Student: The target is a pyridoxamine 5'-phosphate oxidase family protein.

Target sequence: MEFVDCVKFANENPVAWLATVDGTQPRVRGMGMWYADETGFYFQTATMKDLVRQLQENGNVEFAFFKPDEMVGTMLRVSGEIEFLDDVEIKKKVLSDRPFLSEFGLTAESPELVIFRVSKGEAHFWDWENNLNPKDIIKFGYDRD

Starting binder sequence: SPSILQLFNIKDKHDKRVKRKFLKVFAKFLIALGQGKSLKVLNKYADQMRKIANKMKDKDIKRKLLKFTDAFANDPQDYKDNVPAIMFFFFG

The predicted pose of the binder on its target:
């Protein structure tokens, strides 16, 4: 399993259960991931959500994607540190990909529109057949810097 | 220009209740859309959303809720791939 397999799995199963840290308290919520590619995992949210404050104070996250099957399923778990993205072009892209954002009244200049990514970190798969095997850690983003 | 995200900042008690009722029916609309239910079912929920939106005292928020409802009801398939993201944004 390589990082390209993580990207494919995330895009095919884009509900991410994303954990943040709130002081000493772990928090978790579901998110619809925007997309993943060779540069990382991209998320869109808005300033009024509690996770934005949490990420501003501590950018460390872990998130999981899950694909059920007839027995249990396959999980992908990813950890890393987020980067907020404020570039107008990436904001235009999210508005194009997610037309519901315009119906919320958001534009590429809206301060409420928040984008973050995890471009560097660790990932691993879990399924029933590999339950007893050591985790095969997939590192990503380290060869760019 | 003000966004529908003003819903998160409503202070008036009556309009807070209207918001909660509106979002509850919107969740039903989104669930039905994700399940591939018919336009008849989706329009039933959209009509309920419009009735609730018309109870909003704030005229600007009312207008935005009605426009929002029409966008989803007129072209619901444009939003089908985004249902989880929308659901988690409002309810997650």
């Amino acid at each position: 399993m390589e990082f390209v397999d993580c990207v494919k799995f995330a895009n095919e199963n884009p509900v991410a259960w994303l954990a943040t840290v709130d002081g000493t308290q772990p928090r978790v919520r579901g998110m619809g991931m925007w997309y993943a590619d060779e540069t990382g995992f991209y998320f869109q949210t808005a300033t009024m959500k509690d996770l934005v404050r949490q990420l501003q104070e501590n950018g460390n996250v872990e998130f999981a994607f899950f694909k059920p099957d007839e027995m249990v399923g396959t999980m992908l778990r990813v950890s890393g540190e987020i980067e907020f993205l404020d570039d107008v072009e990436i904001k235009k892209k999210v508005l194009s990909d997610r037309p519901f954002l315009s119906e919320f009244g958001l534009t590429a200049e809206s301060p409420e529109l928040v984008i973050f990514r995890v471009s560097k970190g660790e990932a691993h798969f879990w399924d029933w057949e590999n339950n007893l095997n050591p985790k095969d850690i997939i590192k990503f983003g380290y060869d760019r810097d | 220009s003000p966004s529908i995200l003003q819903l998160f900042n409503i202070k008036d008690k009556h309009d807070k209740r209207v918001k909660r009722k509106f979002l509850k029916v919107f969740a039903k609309f989104l669930i039905a859309l994700g399940q591939g239910k018919s336009l008849k079912v989706l329009n039933k929920y959209a009509d309920q959303m419009r009735k609730i939106a018309n109870k909003m005292k704030d005229k600007d928020i009312k207008r935005k809720l009605l426009k929002f409802t029409d966008a989803f009801a007129n072209d619901p398939q444009d939003y089908k791939d985004n249902v989880p993201a929308i659901m988690f944004f409002f309810f997650g």

All structures and outcomes here are model predictions, untested by experiment.

How does the first mutant, P to S at position 2 of the binder, fare?

Tutor: It comes out level with the starting design, which remains the current lead. Neither proline nor serine makes a lasting contact with the target from this loop position.

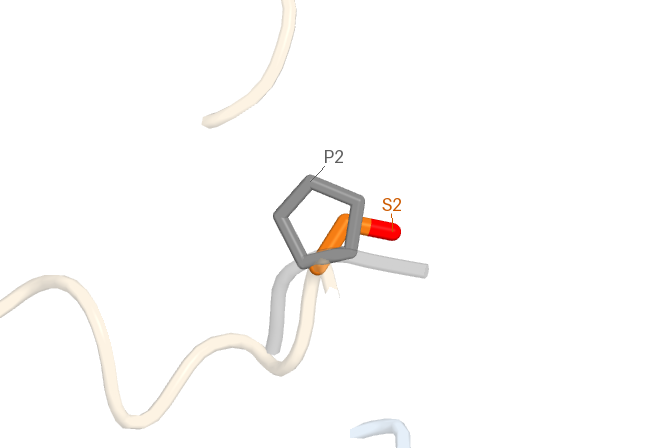
P to S at position 2, with the old side chain gray and the new one orange; target residues, blue in the close-ups, are too distant to appear here. These views use one predicted model apiece and draw its polar contacts as dashes; the discussion ignores those that don't recur across predictions.

Student: What about F to H at position 88?

Tutor: The prediction is about even. In helix 5 of the binder, F88 lies against the target's V15, W17, G30 and M31. Histidine keeps only M31 of these, but adds a hydrogen bond to the target's T45 and a backbone hydrogen bond with its K49. The polar bonds may offset the lost packing.

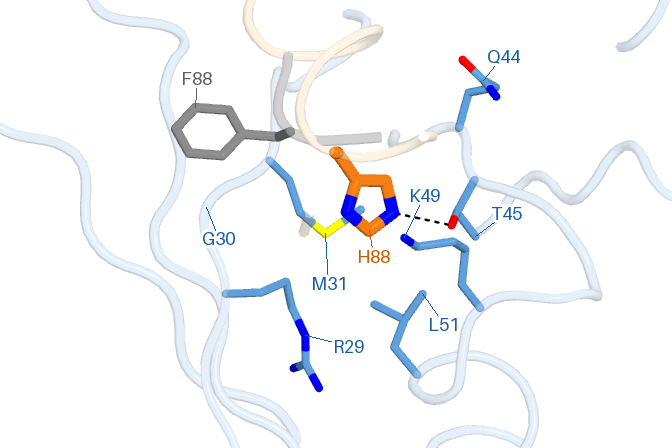
F to H at position 88, with target residues including G30, M31, T45 and K49.

Student: And L to M at position 5?

Tutor: Again there is no real change. From helix 1, leucine touches the target's M48, F104 and L106, while the more flexible methionine touches only M48. Leucine's wider reach appears dispensable.

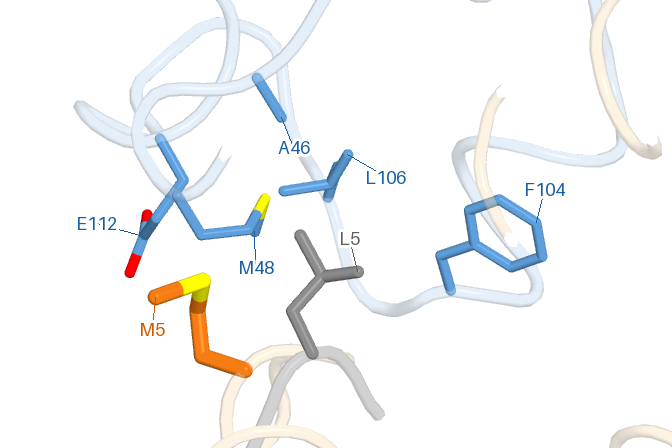
L to M at position 5, near the target's M48, F104 and L106.

Student: What happens with F to Y at position 89?

Tutor: That mutant comes out behind. F89, in helix 5, nestles among the target's A46, M48, K49 and F104. Tyrosine keeps A46, F104 and a backbone hydrogen bond with K49, but stops packing against M48 and K49. Its added hydroxyl probably fits poorly in this largely nonpolar spot.

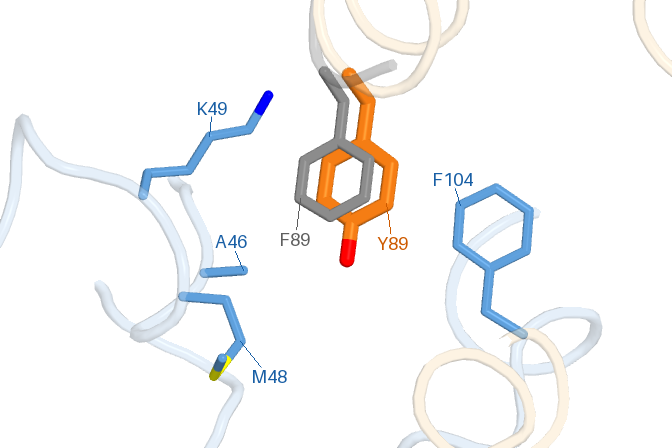
F to Y at position 89, among the target's A46, M48, K49 and F104.

Student: How does N to G at position 82 do?

Tutor: It ties with the current lead. Asparagine in helix 5 rests on the target's F100, and glycine, with no side chain, only grazes it. That contact seems to contribute little.

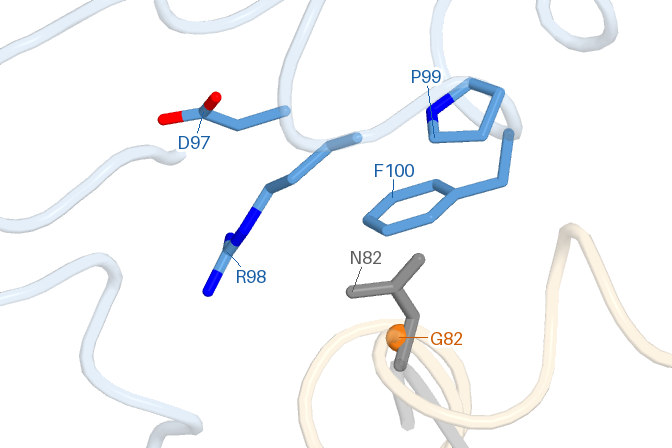
N to G at position 82, beside the target's D97, R98, P99 and F100.

Student: And F to A at position 88?

Tutor: It falls behind in the prediction. Alanine still touches the target's M31 but no longer reaches V15, W17 or G30, and the binder's Y79 loses the target's P99. A methyl group is likely too small to cover these strands, and it offers none of histidine's side-chain hydrogen bonding in exchange.

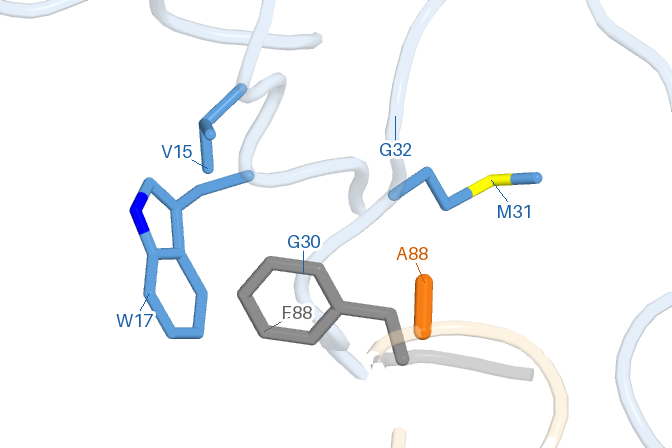
F to A at position 88, facing the target's V15, W17, G30 and M31.

Student: What does F to S at position 88 give?

Tutor: This one also comes out behind. Of the ring's target partners, serine retains just M31. Elsewhere, the binder's L5 trades the target's F104 for E112, and the binder's F68 loses the target's E103. Serine forms no hydrogen bond to the target, so polarity alone does not seem to replace the ring.

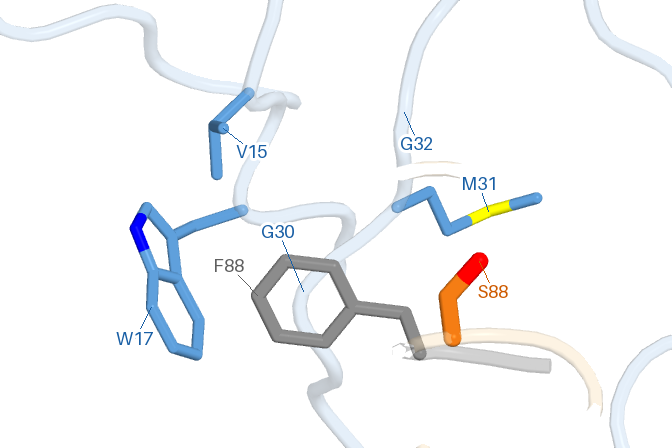
F to S at position 88, with the target's V15, W17, G30 and M31.

Student: How about F to I at position 89?

Tutor: It comes out level. Isoleucine gives up packing against the target's A46, M48 and K49, but keeps F104 and the backbone hydrogen bond with K49, and reaches F100. The binder's S1 also gains a hydrogen bond to the target's E112. A branched hydrophobic side chain can apparently stand in for the ring.

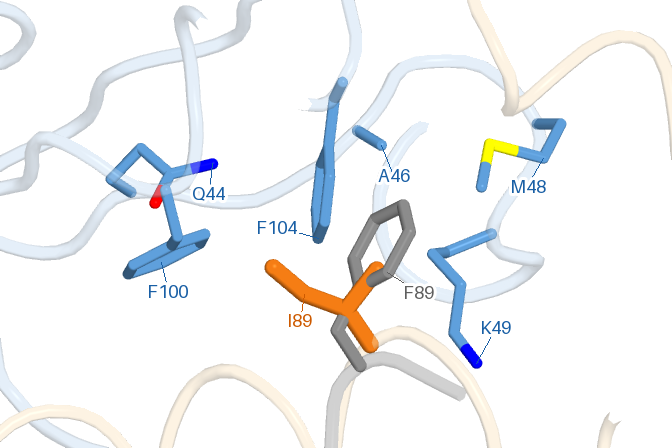
F to I at position 89, with target residues including A46, K49, F100 and F104.

Student: And F to Y at position 88?

Tutor: The prediction puts it neither ahead nor behind. Tyrosine covers the target's V15, W17, G30 and M31 just as phenylalanine does. The hydroxyl that sets the binder back at position 89 is tolerated here, perhaps because this site leaves it more room.

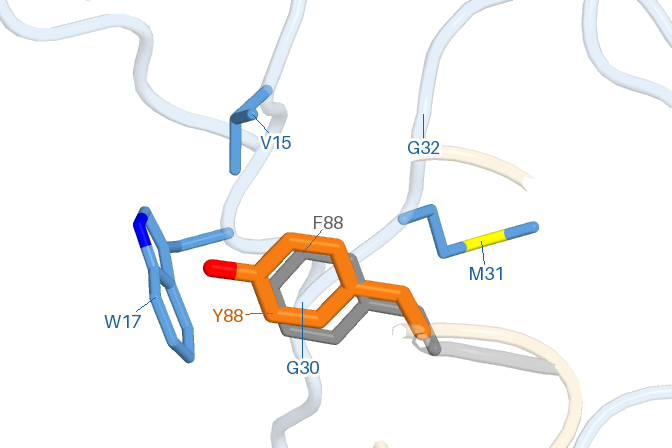
F to Y at position 88, alongside the target's V15, W17, G30 and M31.

Student: Where does F to H at position 89 land?

Tutor: Behind the current lead. Histidine holds on to the target's F104 and the backbone hydrogen bond with K49, but loses the packing against A46, M48 and K49. Isoleucine loses that packing too and stays level, so histidine's polarity, or its failure to reach the target's F100, is the likelier cause.

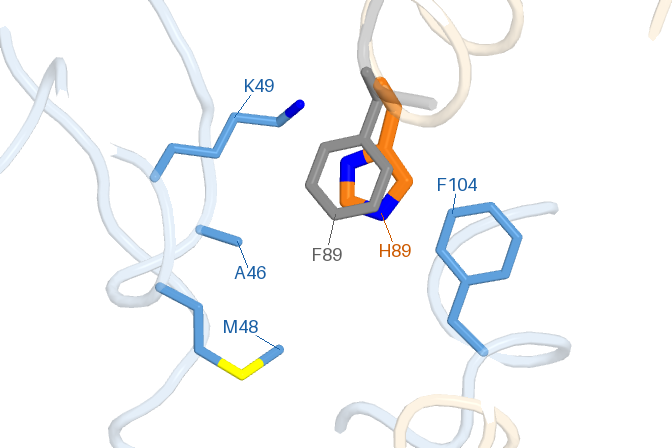
F to H at position 89, among the target's A46, M48, K49 and F104.

Student: What about F to D at position 88?

Tutor: The mutant comes out behind. Aspartate keeps the target's M31 and gains a backbone hydrogen bond with K49, but lets go of V15, W17 and G30. The binder's F68 and Y79 also shed contacts. A short, charged side chain is probably a poor cover for this nonpolar surface. Of the residues tried here, only those with rings keep pace.

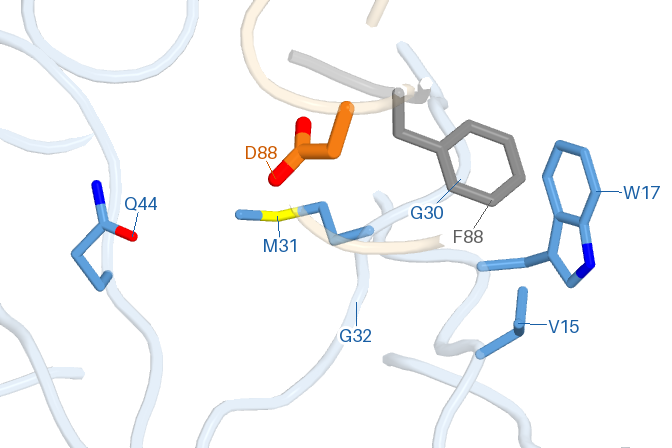
F to D at position 88, with target residues including V15, W17, M31 and Q44.

Student: And L to I at position 5?

Tutor: It is a draw. Isoleucine stays against the target's M48 and L106 and drops F104. As with methionine, a different hydrophobic shape seems to serve equally well.

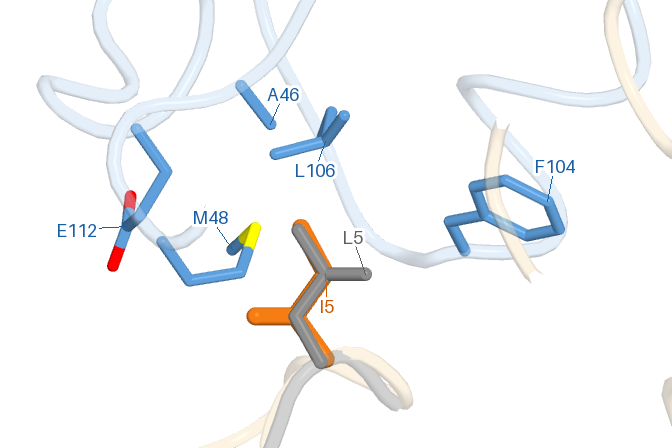
L to I at position 5, near the target's M48, F104 and L106.

Student: How does N to M at position 82 compare?

Tutor: It finishes level, so the starting design is still the current lead. Methionine extends beyond the target's F100 to R98 and P99, while the binder's L5, F68 and F89 lose the target's F104, E103 and M48, respectively. The changes may cancel, or, as glycine suggests, this side chain may matter little.

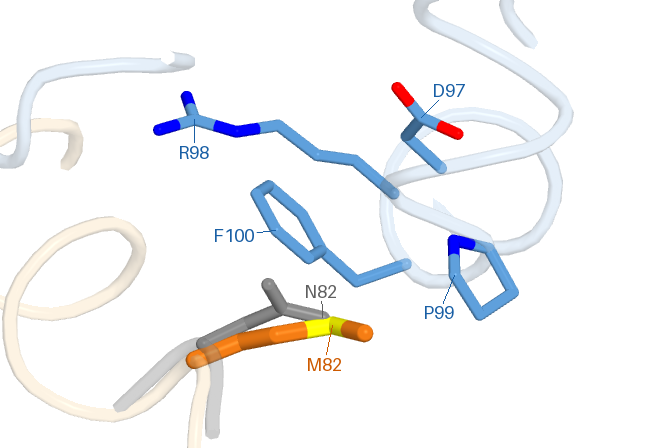
N to M at position 82, beside the target's D97, R98, P99 and F100.

Student: What happens with G to D at position 92?

Tutor: It comes out ahead in the prediction and becomes the current lead. Glycine, in the loop that ends the binder, only brushes the target's K49. Aspartate forms a salt bridge with that lysine, and the binder's L5 picks up the target's E112. Pairing opposite charges where there was no side chain plausibly explains the gain.

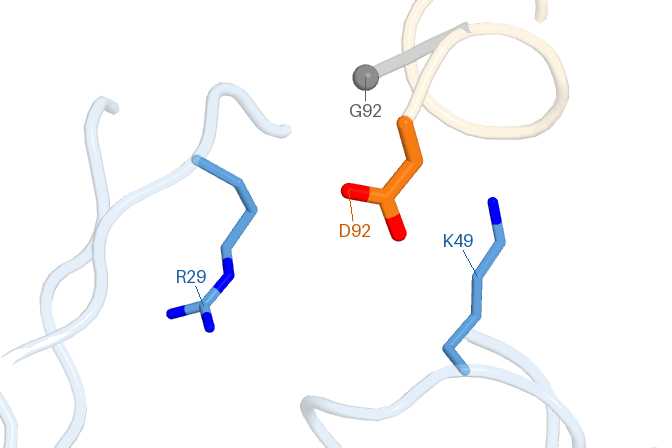
G to D at position 92, with the target's R29 and K49.

Student: With D92 carried forward, what does S to L at position 3 do?

Tutor: The prediction puts it ahead, so L3 joins D92 in the current lead. Serine in helix 1 hardly meets the target's F104 and G105. Leucine packs against F104, and their backbones share a hydrogen bond. Nearby, the binder's I4 gains the target's M48 and L106, and the binder's P2 gains E112, although the binder's L5, P84 and F89 lose some packing. The larger nonpolar side chain may seat the start of this helix better on the hydrophobic patch.

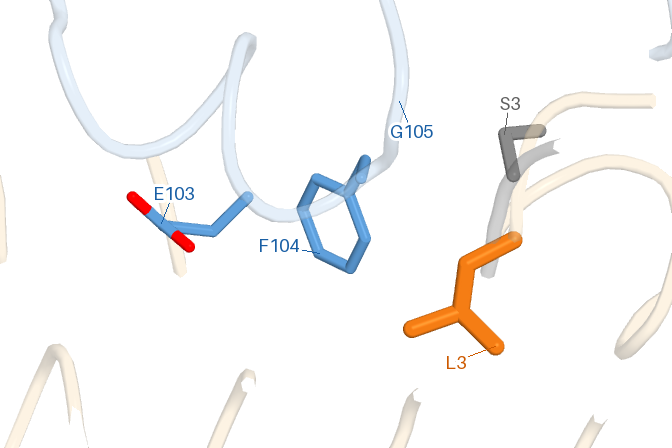
S to L at position 3, next to the target's E103, F104 and G105.

Student: And D to K at position 78?

Tutor: This mutant comes out ahead and takes over as the current lead. Aspartate in helix 5 just skims the target's P99, whereas lysine lies against it. Lysine's long hydrocarbon stem suits a proline ring, and a positive charge may be more welcome near the target's E103, though no salt bridge is modelled. The gain comes even as the binder's F88 loses the target's W17.

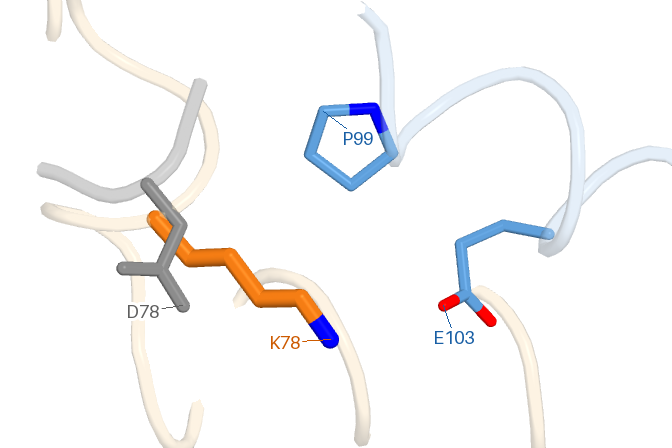
D to K at position 78, with the target's P99 and E103.

Student: How about F to L at position 8?

Tutor: It comes out behind, so F8 stays. Both side chains touch the target's M48 from helix 1. Elsewhere, the binder's P2 loses the target's E112, while the binder's N82 and F88 gain the target's R98 and W17. These contacts do not clearly explain the result, though an aromatic ring may pair better with methionine's sulfur.

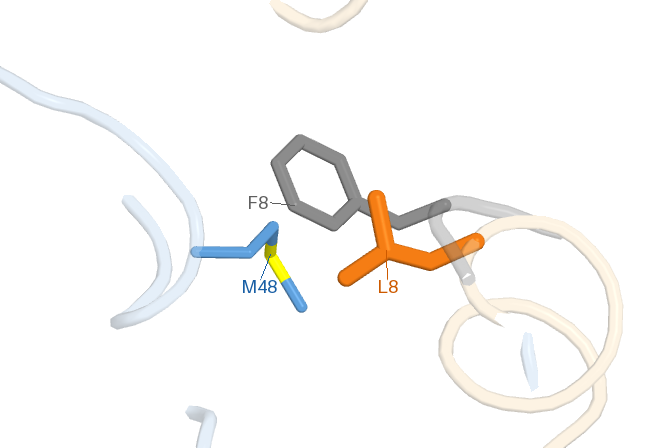
F to L at position 8, beside the target's M48.

Student: Which design is best overall?

Tutor: The one combining S to L at position 3, D to K at position 78 and G to D at position 92. It comes out far ahead of the start in the prediction, with a confidently modelled interface.

Final binder sequence: SPLILQLFNIKDKHDKRVKRKFLKVFAKFLIALGQGKSLKVLNKYADQMRKIANKMKDKDIKRKLLKFTDAFANDPQKYKDNVPAIMFFFFD

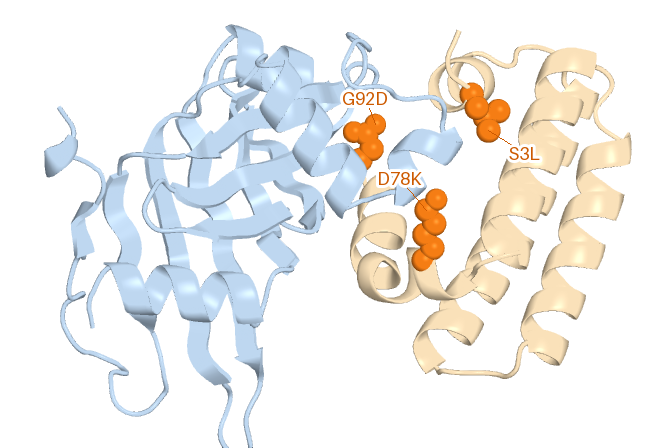
The whole final complex, with the target pale blue, the binder pale orange, and the substituted L3, K78 and D92 as orange spheres.

Student: So what does this target want from a binder?

Tutor: The predictions favor hydrophobic coverage of the target's M48, F100 and F104. From binder helix 1, L3 and I4 meet F104 with both packing and backbone hydrogen bonds, and position 8 prefers phenylalanine to leucine against M48. From helix 5, A85, I86 and F89 cover F100, while F89 and F90 touch F104.

Binder position 88 favors a ring over the target strands around M31, whether phenylalanine, tyrosine or histidine. Position 89 favors a fully nonpolar side chain, phenylalanine or isoleucine. Positions 2, 5 and 82 tolerate the substitutions tried.

Around that core, the predictions favor lysine at binder position 78, against the target's P99, and aspartate at 92, beside the target's K49. The salt bridge there is uncertain: in the final model, D92 instead packs against K49 and hydrogen bonds to the backbone of the target's D50, whose like charge sits close by.

The choices predicted to weaken binding, and so to avoid, are alanine, serine or aspartate at 88, tyrosine or histidine at 89, and leucine at 8.